# Nanobody substitutions against holo-[acyl-carrier-protein] synthase

The target is bacterial holo-[acyl-carrier-protein] synthase.

Target sequence: MSNRVGIDFVHTGRIRDLVSASSSAELRRIWTDRELEECDGRLDSLAGRWAAKEAVLKCLRSGIVEHPLTNIEVLKSPLDGSPHLRLHRSTLYFSLLQELSRWTISISHDIGIAIAISVVEESTHTNPHRPKSQDALRRR

Starting nanobody, numbered sequentially: QVQLVETGGGLVQPGGSLRLSCTASGFTVSEYSMTWYRQAPGKQRELVAVIEEPDDDKNYTDSVRGRFTISRDNTKNMVYLQMNSLKPEDTAVYYCNVYQSDSWGQGTQVTVSS

Here is the predicted structure of the unmutated complex.
């Protein structure tokens, strides 16, 4: 059992510039409708979500496989306000095949910068030359 | 507590059909991505199908695409796998699961044999 860790920074000034220069359709290539609604135009919140998406991308280690940023959705838990990761479409499928399903995300921001960390448990039980699923004859 | 109960398996001839059901308790299936996996004797457990929230987007492993359909009934808190044009290679124990959980049911045996 090992963990993958990703970390990323996003300057809120770059988000301000992007939002002011972009159409609604262009913004929706980065943030989902649910993310835009939750962030309610706050630049630090938008920056935090983008930093989290980038941190997740680093954990995926997908090489040449592209993951649209809207496939990596970061929403707040209604229970405690913590960020919850939701993966979609081809990115979800990729994560399931890689057995990357136990994610932890943390986001912090202060004046001018948002930072996010992503941690995912990586299964190491399979033989390196086999699919990443568990051996059919062995139990964990 | 999360519980998953798979039913609907059985013995069928090649080309036949079965519909598997997964009854979920302890969580609401419409709020999560739901999956089917299968495990054949001597093989590793493999992903078969996934259905996403909220849009019910679906994906399948290549070997079942066009033959199997995942669906869910949110009023019954259930997930289904419709399996058509079954082949001997589909013989396995089938399990449903919820994304980001390590809770597994007992599974349901599907045997495709002439």

All structures and binding outcomes here are computed, not measured.

## E to R at position 31

Q: The binder's E31, in CDR1, hydrogen-bonds through its backbone to target R86. Is an R mutant worth making for tighter binding?

A: Probably not; predicted binding is unchanged. The backbone bond persists, which may explain why reversing the charge matters little.

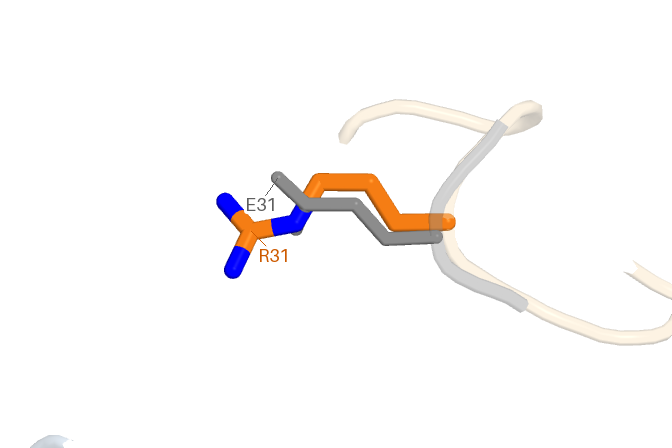
E to R at position 31, old side chain gray and new orange, with no target residue (blue elsewhere) close enough to draw. In every panel, a dashed line is a polar contact in that particular model; the discussion ignores those that don't recur across predictions.

## D to E at position 102

Q: The binder's D102, in CDR3, forms a salt bridge with target R102. Does E bind more poorly, as my colleague thinks?

A: No, predicted binding is comparable. The longer acid keeps the bridge, though it lies near the target's negative E121.

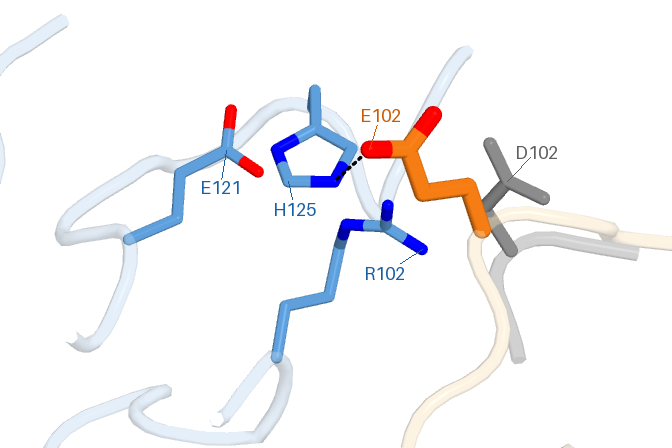
D to E at position 102, with target R102, E121 and H125.

## E to Y at position 52, Q to S at position 100

Q: The binder's E52, in CDR2, hydrogen-bonds to target H88 and the R89 backbone; its Q100 bonds to the target's L85 backbone. How would binding shift with Y and S?

A: It would likely weaken greatly. No reliable pose emerges, so neither substitution can be singled out.

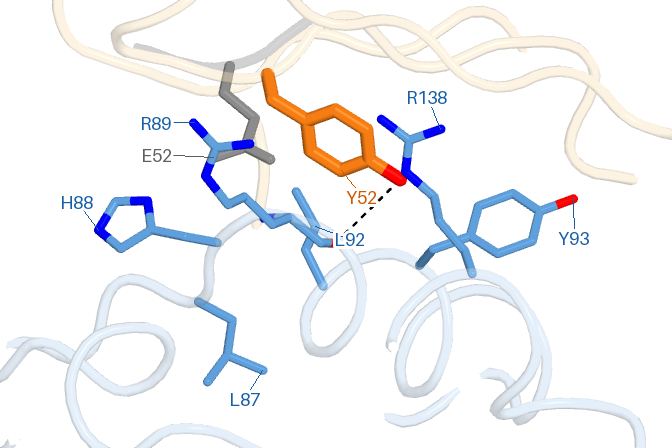
E to Y at position 52, with target H88, R89 and L92.

## S to Y at position 33

Q: The binder's S33, in CDR1, grazes target L92. Is the Y mutant worth synthesizing?

A: No, it is predicted to bind worse. The ring meets target R86 and L92 and hydrogen-bonds to H88 and the L87 backbone. However, the binder moves, losing contacts elsewhere with target R34, S95 and L96, which may outweigh the gains.

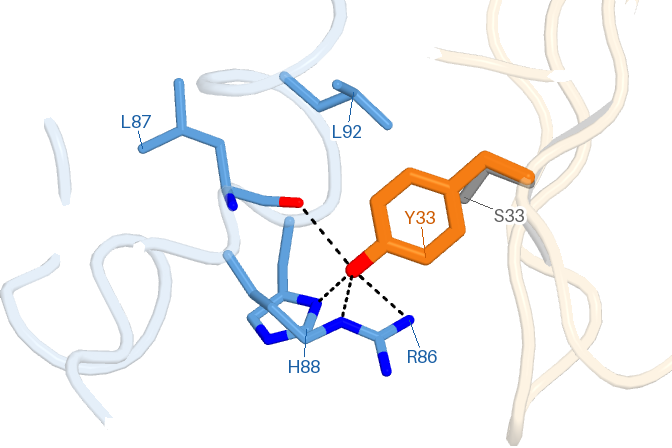
S to Y at position 33, the old binder overlaid on the new pose, with target R86, L87, H88 and L92.

## V to A at position 50

Q: The binder's V50, in CDR2, rests against L92 and L96 on a target helix. Is it true that A weakens binding?

A: Yes, according to the prediction. Alanine only skims target L96, probably leaving this hydrophobic patch underfilled.

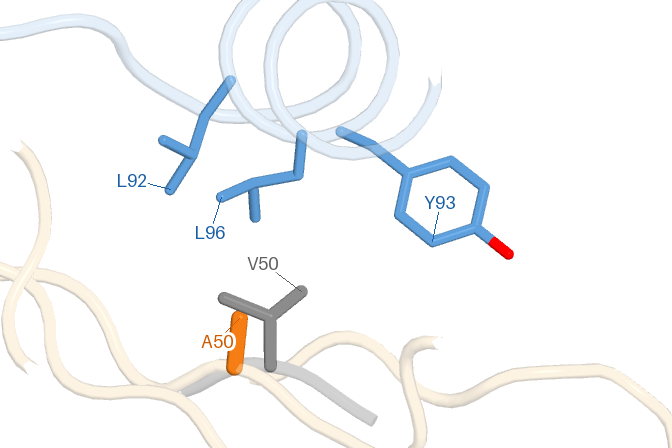
V to A at position 50, with target L92, Y93 and L96.

## Y to E at position 99, D to E at position 102

Q: The binder's Y99, in CDR3, lies against target L92 and L96 and hydrogen-bonds to S95 and W103; its D102 pairs with target R102. What would E at both do?

A: Binding is expected to fall sharply, with no dependable pose. The substitution at 102 is neutral alone, so suspicion falls on replacing the ring with a charge.

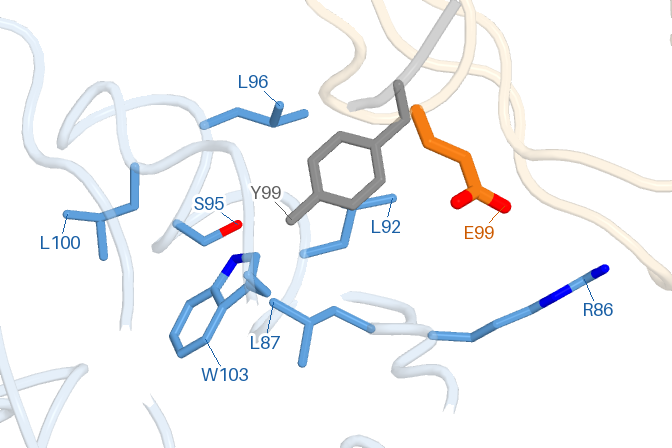
Y to E at position 99, with target L92, S95, L96 and W103.

## P to Y at position 54

Q: The binder's P54, in CDR2, sits against target R34. Is the Y mutant worth making?

A: Likely yes: predicted binding improves, making this the best design so far. The pose shifts and tyrosine hardly reaches target R34, so the contacts do not explain the gain.

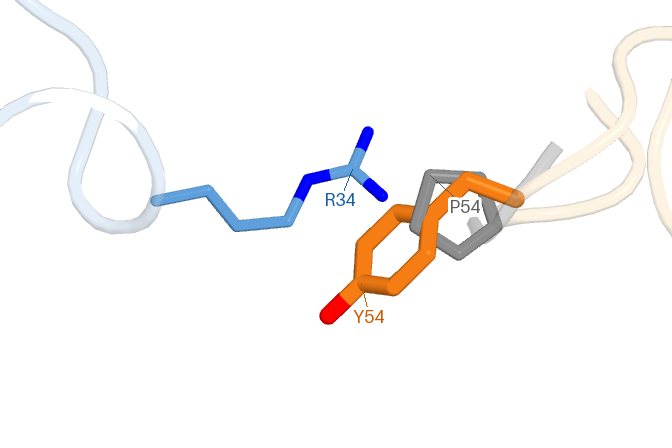
P to Y at position 54, with target R34.

## D to W at position 57, Y to W at position 99

Q: The binder's D57, in CDR2, brushes target R89, while its Y99 covers target L92, L96 and S101. My colleague expects two tryptophans to weaken binding. Do they?

A: No, predicted binding is far stronger, and both are carried forward. Binder W57 lies against target R89 and S90. Binder W99 nestles among target L85, R86, L87, L92 and W103, hydrogen-bonding to the L85 backbone. The broad rings probably bury more surface, though their contributions cannot be separated.

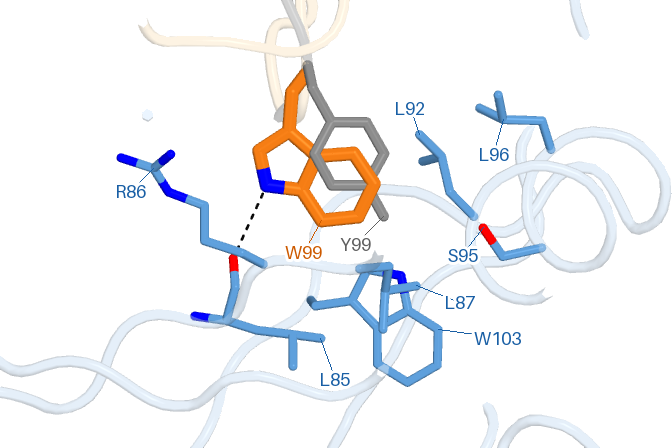
Y to W at position 99, with target L85, R86, L87, L92 and W103.

## W to E at position 99

Q: The binder's W99 now occupies that largely hydrophobic site. How would binding shift with E?

A: It is predicted to weaken greatly. Glutamate forms salt bridges with target R86 and the binder's own R45, apparently poor compensation for the ring's packing.

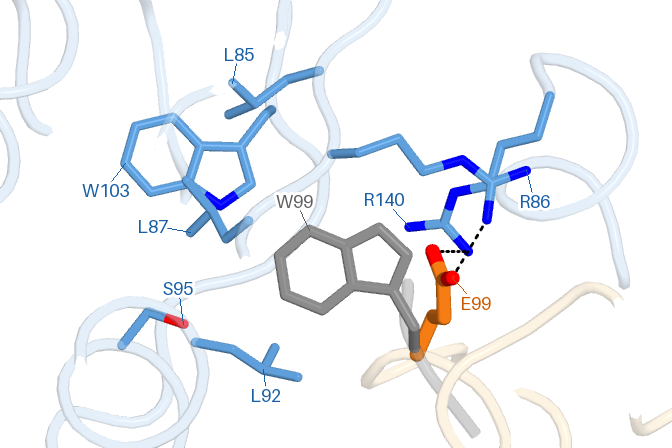
W to E at position 99, with target L85, R86, L87 and W103.

## D to T at position 102

Q: The binder's D102 both touches and pairs its charge with target R102. Does the T mutant merit synthesis?

A: Probably not; modelled binding looks unchanged. Threonine keeps the packing without the salt bridge, suggesting that the charge is dispensable.

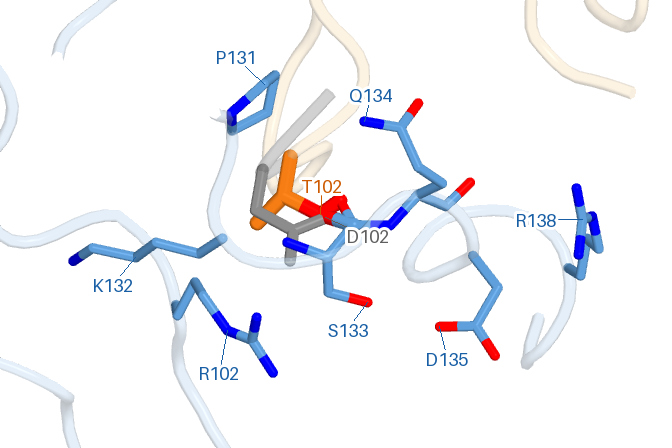
D to T at position 102, with target residues including R102.

## S to A at position 33

Q: The binder's S33 lightly touches target L87 and L92. Is A worse, as my colleague suspects?

A: No, predicted binding is comparable. Alanine settles against target L92; given the tyrosine result, small size seems to suit this position.

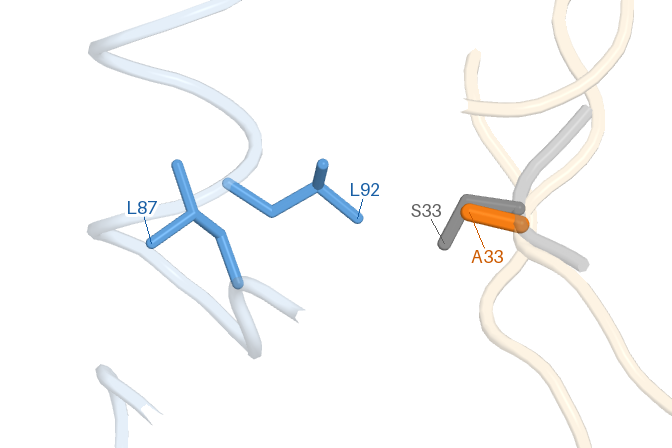
S to A at position 33, with target L87 and L92.

## E to R at position 31, T to S at position 35, N to Q at position 59

Q: The binder's E31, T35 and N59 contact target R86, L96 and Y93, respectively. How would binding respond to R, S and Q?

A: It is not expected to shift. The backbone bond to target R86 survives, serine nearly loses target L96, and glutamine touches target R139 as well as Y93. Small gains and losses may cancel.

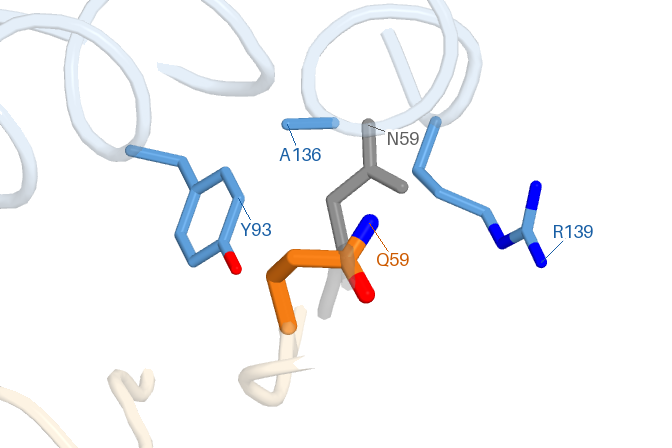
N to Q at position 59, with target Y93, A136 and R139.

## Y to F at position 32, E to K at position 53, N to T at position 59

Q: The binder's Y32 leans on target R86, its E53 forms a salt bridge there, and its N59 touches target Y93. Is this triple mutant worth making?

A: No, predicted binding is far worse. Threonine keeps its contact, but phenylalanine has no lasting one, and lysine puts positive charge beside target R86. Repulsion is a plausible cause, though not isolated here.

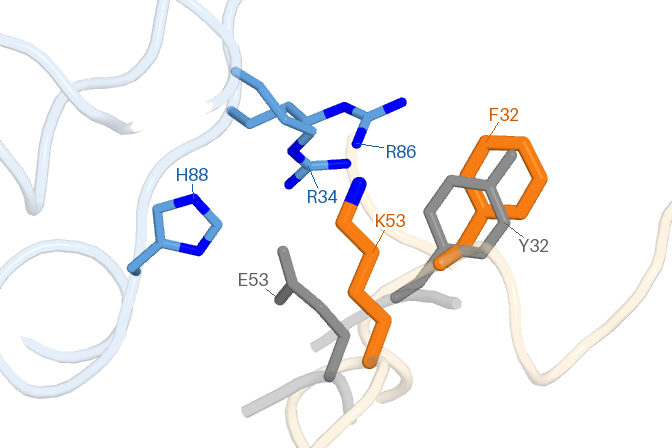
E to K at position 53 and Y to F at position 32, with target R34, R86 and H88.

## E to D at positions 31 and 52, Q to D at position 100

Q: The binder's E31 bonds to target R86, its E52 to target H88 and R89, and its Q100 to the target's R102 and W103 backbone. Would three aspartates bind more poorly, as my colleague believes?

A: No, predicted binding is stronger, and this becomes the best design so far. Those hydrogen bonds persist and binder Y54 gains contact with target H88, although position 52 loses its salt bridge to target R89 and binder W99 its bond to target L85. Shorter acids may fit this arginine-rich surface better, but the contacts give no clear explanation.

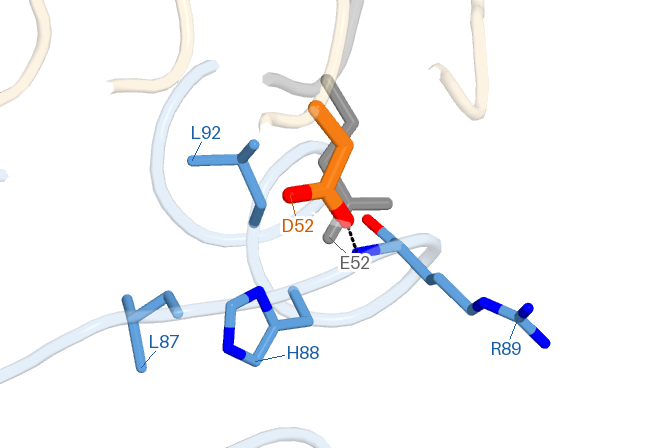
E to D at position 52, with target H88, R89 and L92.

## D to Q at position 31, Y to E at position 32, W to Q at position 57

Q: The binder's D31 and Y32 contact target R86, and its W57 spans target R89, S90 and Y93. How would these substitutions affect binding?

A: Predicted binding stays about level. Position 31 keeps its backbone bond, while binder Q57 touches only target R89. A new salt bridge from binder E32 to target R86 may offset the lost packing.

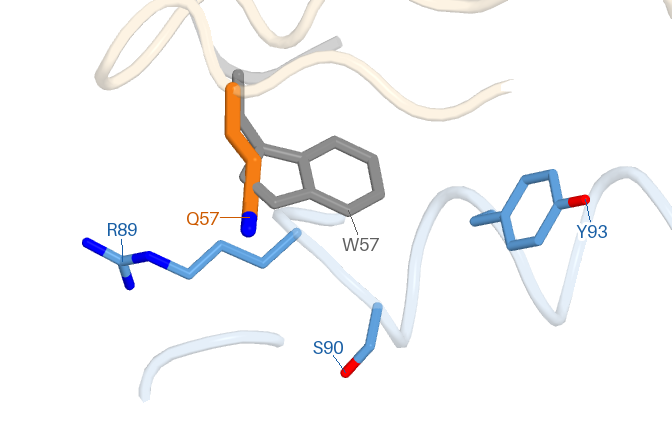
W to Q at position 57, with target R89, S90 and Y93.

## E to K at position 53, N to I at position 59, D to Y at position 100

Q: The binder's E53 pairs with target R34 and R86, its N59 touches target Y93, and its D100 bonds to the target's R102 and W103 backbone. Is this mutant worth synthesizing?

A: No, it is predicted to bind far worse, with no trustworthy pose. Lysine facing arginines is again a suspect, but the other substitutions may contribute.

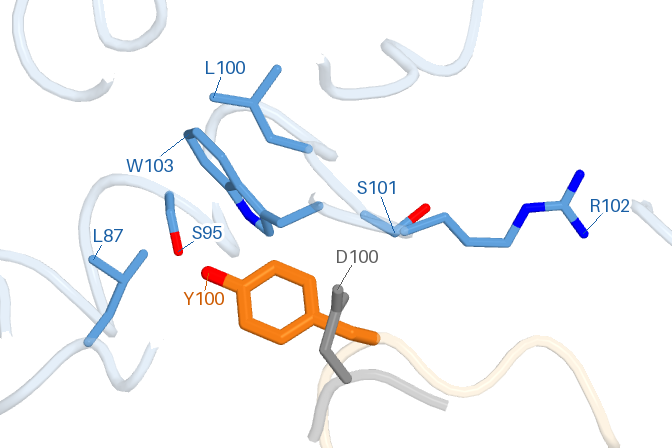
D to Y at position 100, overlaid on the earlier design's pose, with target S101, R102 and W103.

## W to D at position 99

Q: The binder's W99 contacts target L85, R86, L87, L92 and W103. Is my colleague right that D weakens binding?

A: Yes, predicted binding drops. Aspartate makes no stable target contact, probably being too short and polar for this site.

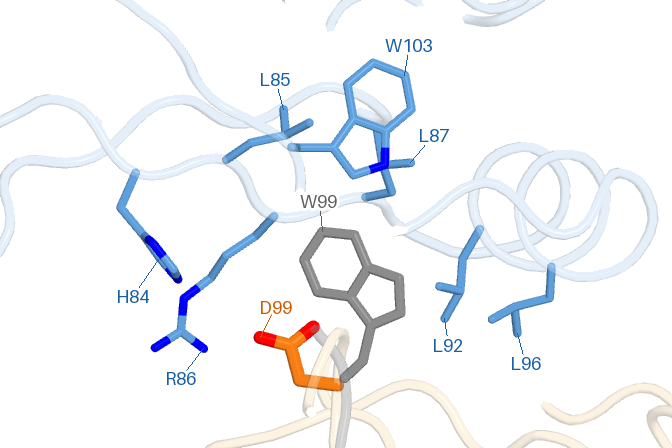
W to D at position 99, with target L85, R86, L87, L92 and W103.

## What the target wants

The best design overall carries E to D at positions 31 and 52, P to Y at 54, D to W at 57, Y to W at 99 and Q to D at 100. It has a confidently modelled interface and far better predicted binding than the start.

Final sequence: QVQLVETGGGLVQPGGSLRLSCTASGFTVSDYSMTWYRQAPGKQRELVAVIDEYDDWKNYTDSVRGRFTISRDNTKNMVYLQMNSLKPEDTAVYYCNVWDSDSWGQGTQVTVSS

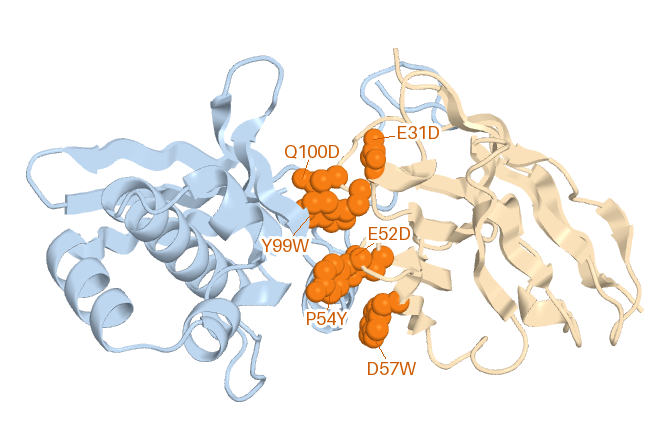
The final complex, target pale blue and binder pale orange, with substituted side chains as orange spheres.

The predictions favor a large aromatic at binder position 99, against target L85, L87, L92 and W103, and enough hydrophobic bulk at 50 to reach target L92 and L96. They favor designs with acids at 52 and 53, facing target H88, R34 and R86, and a side chain at 100 that hydrogen-bonds to the target backbone, although these positions change only in combinations. Tyrosine helps at 54, while tryptophan at 57 adds packing but may be replaceable.

Binder positions 31 and 102 appear tolerant. The predictions argue against an acid at 99, alanine at 50, a bulky ring at 33 and, less certainly, lysine at 53.